# An antibody Fv against a bacterial cupin domain

A histidine projects from a β-strand of the target, a bacterial cupin domain-containing protein, offering a hydrogen-bonding partner amid largely nonpolar side chains. The starting antibody Fv met it with a light-chain tyrosine. All structures and binding effects described here were computed, and none has been tested experimentally.

Target sequence: METASGKGTLKGYVLDLAAIATIQPHAIVSRILLEGERGNVTLFAFDEGERLSEHSAPFDVLVQILDGKMEVRLKDVVHVLSGGEALVMPAAIPHALKALKATKMILTMIRS

Starting Fv: VH: EVQLVESGGGLVQPGRSLRLSCTTSGFTFSNFLMSWFRQAPGKGLEWVGFILDESHGYTAEYAAFVKGRFTISRDDSRSIAYLQMTSLKPEDTAVYYCSRLSYSTTAYDYWGQGTLVTVSS VL: DILMTQTPLSLSVTPGQPASISCKSSQSVSYNGLYNGLYWYLQKPGQSPQLLIYEVSNRFSGVPERFSGSGSGTDFTLKIRRVEAEDVGVYYCMQKLILPPTFGQGTKVEIK

Co-folded model of the target and the binder:
């Protein structure tokens, strides 16, 4: 099954989210599930200890944890999310993510 | 048409305070992040800080060089953003600009014409 | 802070000839491949900055087609296919992914 960032090749197929992105040692793996002018939905697989450094994106971002444990820092506040939990990271607020365990998450960006 | 007009600049002595205003029209002010920038004479552009819109909680962020001296606020009922400057230093001498962040282009798309602040004895 | 380095710092161009301005960032300005926080501004003599290009390559409304932007990661380029007299001024690149937003030193474009 071919996968490419920014492609709509997944449309019309049932996706096994647990299977389509595999935790890789010392890595973050991602796959775009849906992309359009006004946003995108991306699946991420983080090995334990992997992180996304602090960024200040100009749009709202929804983080949904499918499995694992993710530390999300919003400016000076730290949140810890487990499977089944979600957090909206507001536009322009600095945010950073760190996987406390091997974690799968969906990141949804909305450009309003 | 979108307009932003800065005012309140002038000559002030070091250590004094000054409040700048960014008066806006032609858009729904309450939906926009508002930002201040500055440009010292003959120099490049520097970001001063911003204040988020209501839907994002009015959170403000500032450049390190203004550390506790400047405060950004807004009055959504009047469509005005403010830059309150205190403990002014000669290195704060600059033309100050306001701009709005468009979430659709993700850019500071329209800028005012600027107001000059000169900090000198 | 992210250092934005522009080259050249000054450019003298015969009208109708192309111009090219390089902008290099000290760190990637990519948000996981989903957004590139790189913008170009023109400041004409005696005027405030005006937006030319947003998110690397998108021309802002009213910007002539002779302007184009390209690049990724840390290396970005603004090109003017055929320079006109009205294009005179100082060009700035700006990153807006990592606080504080930072500008390049500027490239002064003149007609010779």

Binder residues carry the prefix H: (heavy chain) or L: (light chain), and target residues have none. Numbering runs sequentially along each chain and follows no antibody scheme.

The histidine was His95, and its partner was L:Tyr31. Around them, CDR-L1 covered the target's strands, while CDR-L3 followed the loop containing His55 and Ser56. The heavy chain lay against the loop from Pro90 to Ile93. Each variant was made from the current lead, initially the starting Fv, and compared with it.

## CDR-L1 and the CDR-H3 edge

The edit L:p.Tyr35Trp left the ranking essentially unchanged. In CDR-L1, the tyrosine had rested against Pro58 and Phe59, and tryptophan kept these contacts while reaching Ala57. Proline and phenylalanine both make good surfaces for an aromatic ring, but the larger ring brought no evident advantage. Tyrosine was retained.

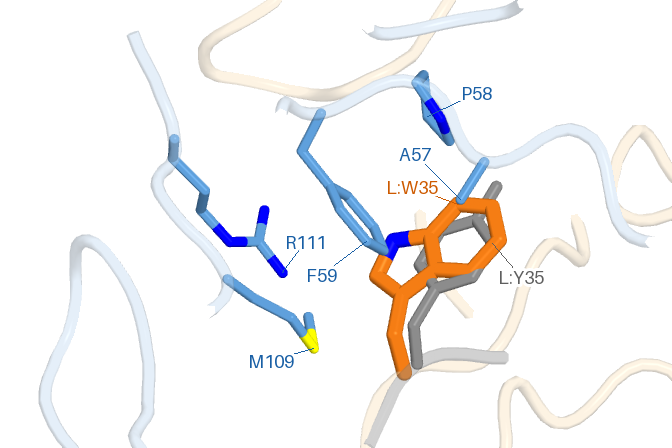
L:p.Tyr35Trp, with the old side chain in gray, the new one in orange and target residues Ala57, Pro58, Phe59, Met109 and Arg111 in blue. Dashes in these pictures mark polar contacts in a single prediction; the discussion ignores those that don't recur across predictions.

With L:p.Asn32Phe, also in CDR-L1, the variant ranked higher. Asparagine had placed a polar amide against Phe44 and Leu52. Phenylalanine touched both and extended to Phe46, Leu97 and Leu107, while L:Tyr31 gained contact with Leu52 and L:Ile98 left His55. A nonpolar side chain probably suited this hydrophobic patch because it could be buried without giving up hydrogen bonds to water. This variant became the current lead.

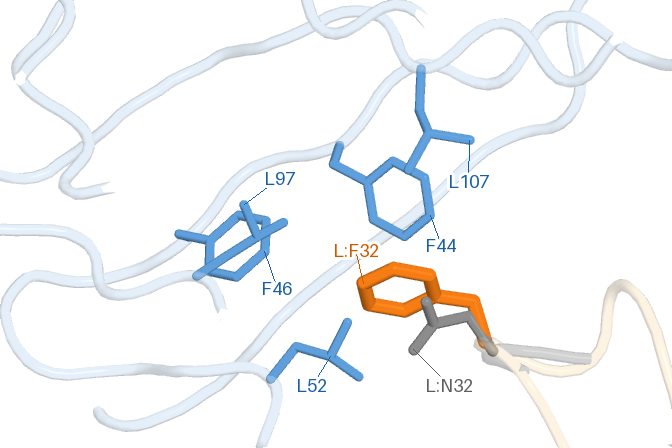
L:p.Asn32Phe with target residues Phe44, Phe46, Leu52, Leu97 and Leu107.

In CDR-H3, H:p.Ser104Tyr was computed to be about neutral. Serine had only grazed Arg111 and Ser112, whereas tyrosine formed a hydrogen bond to Glu37 and leaned against Arg38. Such charged residues interact well with water, which may explain why the new contacts added so little. The edit was not kept.

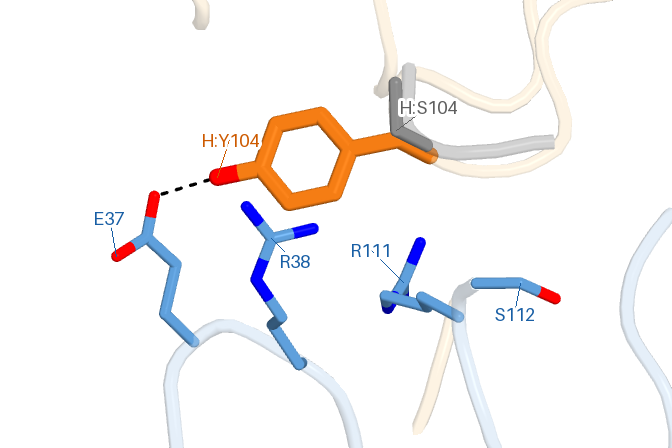
H:p.Ser104Tyr with target residues Glu37, Arg38, Arg111 and Ser112.

The variant carrying L:p.Tyr35Phe was a poorer predicted binder and was set aside. Without its hydroxyl, the CDR-L1 ring still met Pro58 and Phe59, and it now touched Met109. Elsewhere, H:His56 lost Ala91 and L:Tyr31 lost Phe59. The tyrosine had shown no hydrogen bond to the target, so these indirect losses offered a possible, though unproven, explanation.

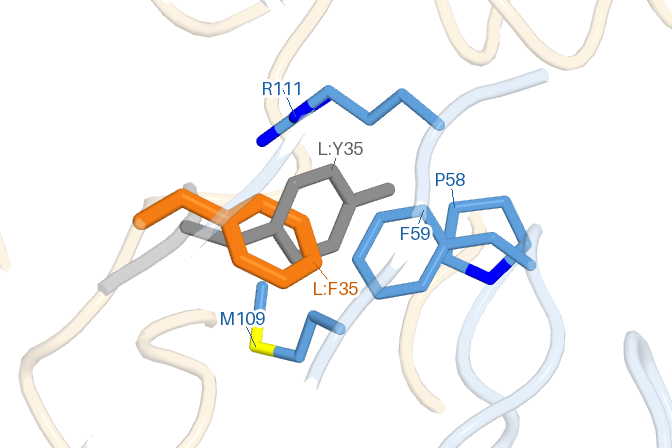
L:p.Tyr35Phe with target residues Pro58, Phe59, Met109 and Arg111.

## CDR-L3 and CDR-H2

In CDR-L3, L:p.Leu97Phe ranked far lower. Phenylalanine preserved the leucine's contact with His55 and its main-chain hydrogen bond with Ser56, even adding another bond to that serine. The surrounding interface shifted, however. H:His56 and H:Tyr103 both left Ala91, and L:Tyr31 left Phe59. New contacts joined H:Tyr103 to Ser112, L:Tyr31 to Leu107 and the L:Leu34 backbone to Arg111. A bulky ring on a residue held by its backbone may have disturbed how the Fv was seated. Leucine stayed.

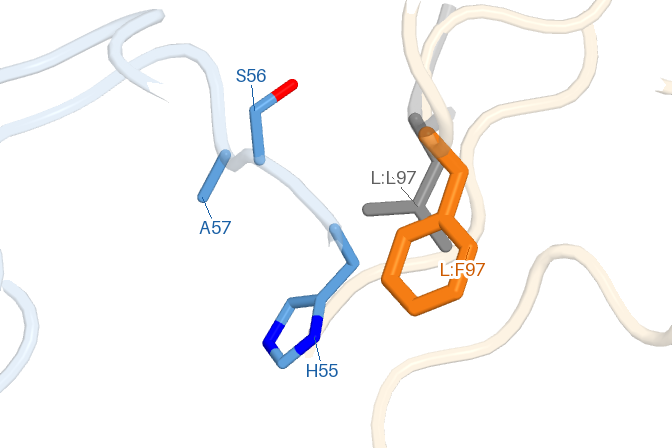
L:p.Leu97Phe with target residues His55, Ser56 and Ala57.

The CDR-H2 edit H:p.Leu52Val gave a better predicted binder. Both side chains made hydrophobic contact with Ile93, and the gains appeared elsewhere: H:Glu61 reached Pro94, H:Thr106 reached Arg111 and L:Tyr31 reached Val61. The shorter valine may have let both chains settle more closely onto the target. It was carried forward alongside L:Phe32.

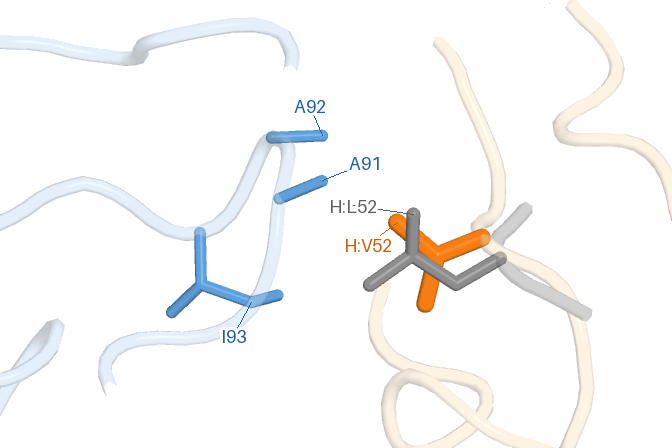
H:p.Leu52Val with target residues Ala91, Ala92 and Ile93.

L:p.Lys96Gln, in CDR-L3, was computed to be favorable. Lysine and glutamine alike made only glancing contact with Ser56 and Pro58, so the contacts did not explain the result. Removing a positive charge near uncharged residues might have reduced the cost of excluding water. The edit joined the current lead.

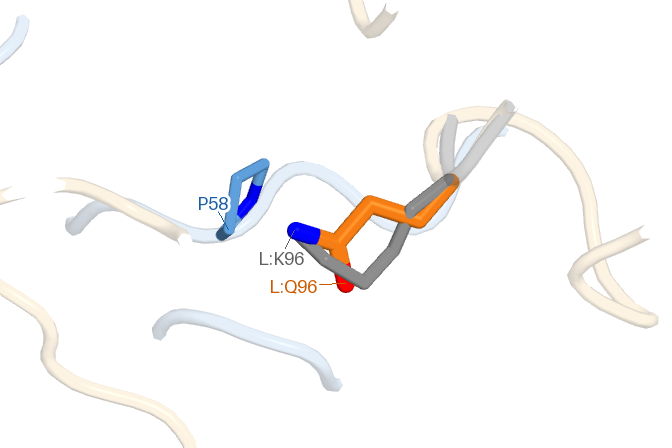
L:p.Lys96Gln with target residue Pro58.

## The hydrophobic patch and the rim

The reversion L:p.Phe32Asn ranked lower. Asparagine still touched Phe44 and Leu52 but fell short of Phe46 and Leu107. L:Tyr31 also lost Leu52, and the return of L:Ile98 to His55 evidently did not compensate. The preference for phenylalanine over asparagine thus held after the intervening edits, and the ring remained.

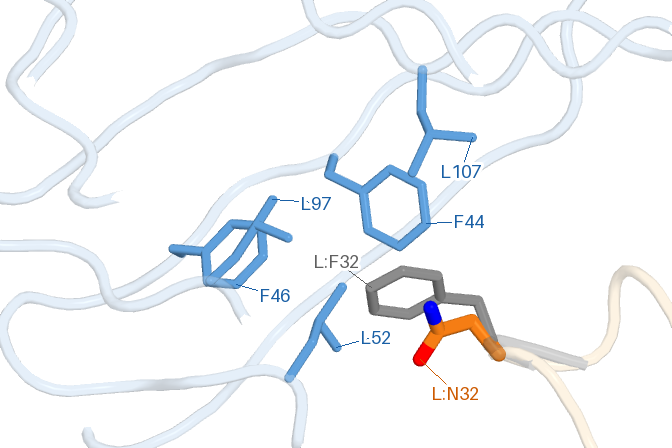
L:p.Phe32Asn with target residues Phe44, Phe46, Leu52, Leu97 and Leu107.

L:p.Tyr35Met produced a comparable predicted binder and was not adopted. The flexible methionine kept Phe59 and exchanged Pro58 for Met109. L:Tyr31 lost Met109 and L:Leu34 lost Asn40 and Phe44, while L:Ile98 gained His55. Since methionine and tryptophan were both tolerated, neither a ring nor a hydroxyl appeared essential here, and phenylalanine's poorer result followed no simple chemical rule.

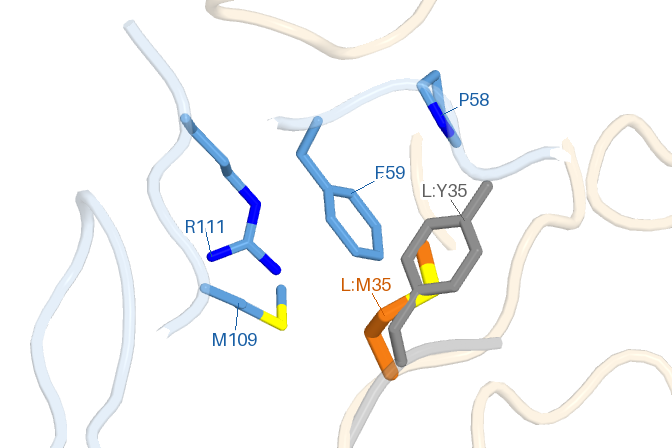
L:p.Tyr35Met with target residues Pro58, Phe59, Met109 and Arg111.

The ranking hardly moved with H:p.Ser104Leu. Serine had merely brushed Arg38, Arg111 and Ser112, whereas leucine lay against Arg38. L:Leu34 meanwhile lost Asn40. As with tyrosine, extra bulk at this polar edge of CDR-H3 seemed to earn little, and serine was left in place.

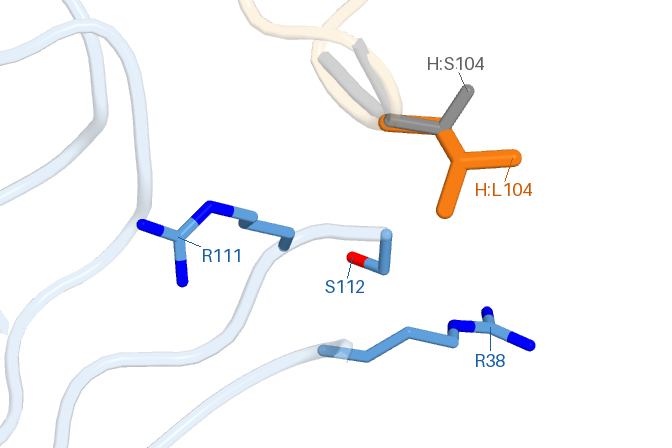
H:p.Ser104Leu with target residues Arg38, Arg111 and Ser112.

In CDR-H2, H:p.Thr59Lys ranked about level with the current lead. Threonine lay just within reach of Lys75 and Ile93. Lysine made fuller contact with Ile93, and H:Glu61 drew against Lys75. Any benefit may have been offset by bringing a positive charge near that target lysine. The edit was dropped.

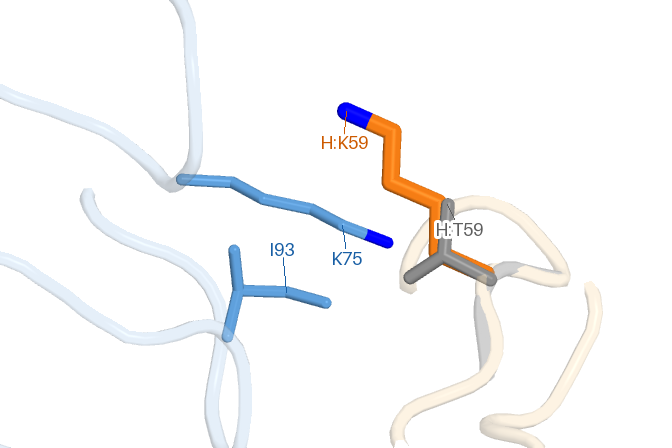
H:p.Thr59Lys with target residues Lys75 and Ile93.

## The histidines and the neighboring surface

The CDR-L1 edit L:p.Tyr31His was computed to be unfavorable. Histidine kept the hydrogen bond to His95 and the contact with His55, but gave up the tyrosine's packing against Leu52, Phe59, Val61, His95 and Met109. L:Phe32 also lost Phe46 and L:Leu34 lost Phe44, although L:Ile98 gained His55. The hydrogen bond alone was apparently insufficient, because the smaller, more polar ring covered less of the nonpolar surroundings. Tyrosine was kept.

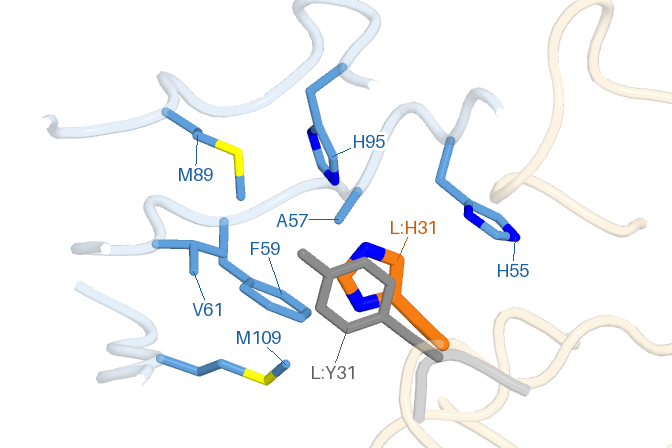
L:p.Tyr31His with target residues His55, Ala57, Phe59, Val61, Met89, His95 and Met109.

L:p.Leu97Tyr yielded a poorer predicted binder and was discarded. The His55 contact and main-chain bond with Ser56 survived, but the leucine's contact with Ala57 did not. L:Phe32 picked up Ile28, while L:Tyr31 lost Val61 along with both its packing and its hydrogen bond to His95. Both aromatic replacements at this CDR-L3 position had therefore altered the contacts of L:Tyr31, suggesting that a ring here crowded the neighboring loop.

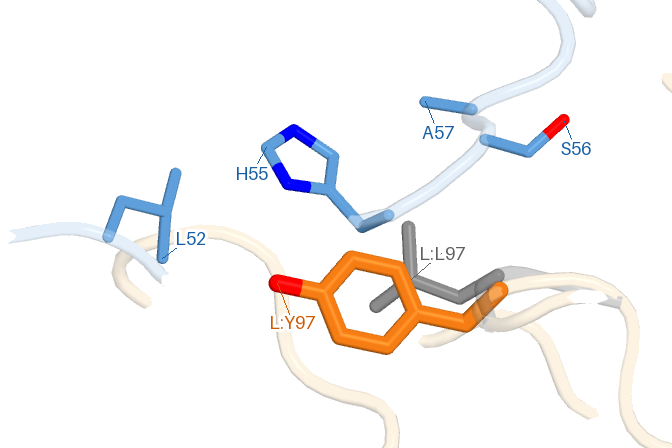
L:p.Leu97Tyr with target residues Leu52, His55, Ser56 and Ala57.

In CDR-H3, H:p.Tyr103Phe was computed to make little difference. The ring stayed against Ala91, and a main-chain hydrogen bond with Ser112 appeared. The hydroxyl seemed dispensable, as might be expected for contact with an alanine. The current lead was unchanged.

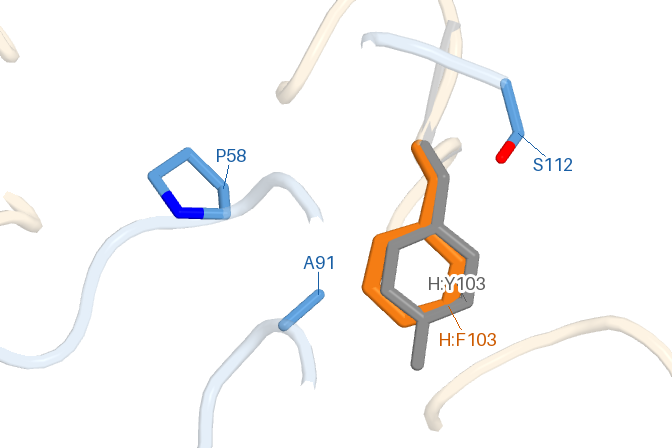
H:p.Tyr103Phe with target residues Pro58, Ala91 and Ser112.

The variant with L:p.Phe32Leu ranked about the same as the current lead and did not replace it. Leucine touched Phe44 and Leu52 without reaching Phe46 or Leu107, and L:Tyr31 gained Ala57. Asparagine had touched the same residues as leucine yet ranked lower than phenylalanine. Nonpolar character therefore probably mattered more at this position than aromaticity or reach.

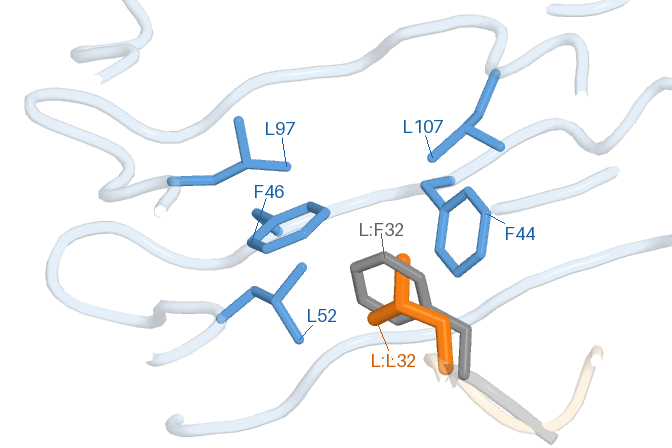
L:p.Phe32Leu with target residues Phe44, Phe46, Leu52, Leu97 and Leu107.

## The whole interface

The best design combined L:p.Asn32Phe, H:p.Leu52Val and L:p.Lys96Gln. It ranked far higher than the starting Fv, and its interface was predicted with confidence.

Final Fv: VH: EVQLVESGGGLVQPGRSLRLSCTTSGFTFSNFLMSWFRQAPGKGLEWVGFIVDESHGYTAEYAAFVKGRFTISRDDSRSIAYLQMTSLKPEDTAVYYCSRLSYSTTAYDYWGQGTLVTVSS VL: DILMTQTPLSLSVTPGQPASISCKSSQSVSYFGLYNGLYWYLQKPGQSPQLLIYEVSNRFSGVPERFSGSGSGTDFTLKIRRVEAEDVGVYYCMQQLILPPTFGQGTKVEIK

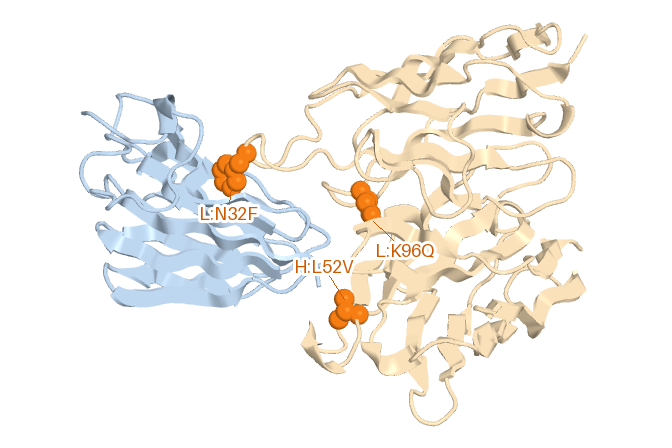
The final complex, with the target in pale blue, the binder in pale orange and the side chains that differ from the start as orange spheres.

The predictions favored an interface built around CDR-L1. L:Tyr31 combined a hydrogen bond to His95 with broad nonpolar contact, and position L:32 called for a hydrophobic side chain, phenylalanine or leucine, against Phe44 and Leu52. In CDR-L3, they favored leucine at L:97, with its backbone bonded to Ser56, and glutamine over lysine at L:96. Beside Ile93, the compact valine was preferred to leucine at H:52.

Other modeled contacts were never tested by an edit. These included L:Leu34 on the strands, L:Leu99 and H:Phe50 on the loops, the hydrogen bond from H:His56 to Asp60, and the salt bridges from H:Glu61 to Lys75 and from L:Glu55 to Arg111.

The substitutions tried at H:59, H:103 and H:104 offered no clear predicted gain, even when they added contacts, and the same was true of tryptophan or methionine at L:35. The predictions argued against asparagine at L:32, histidine at L:31, phenylalanine at L:35, and tyrosine or especially phenylalanine at L:97.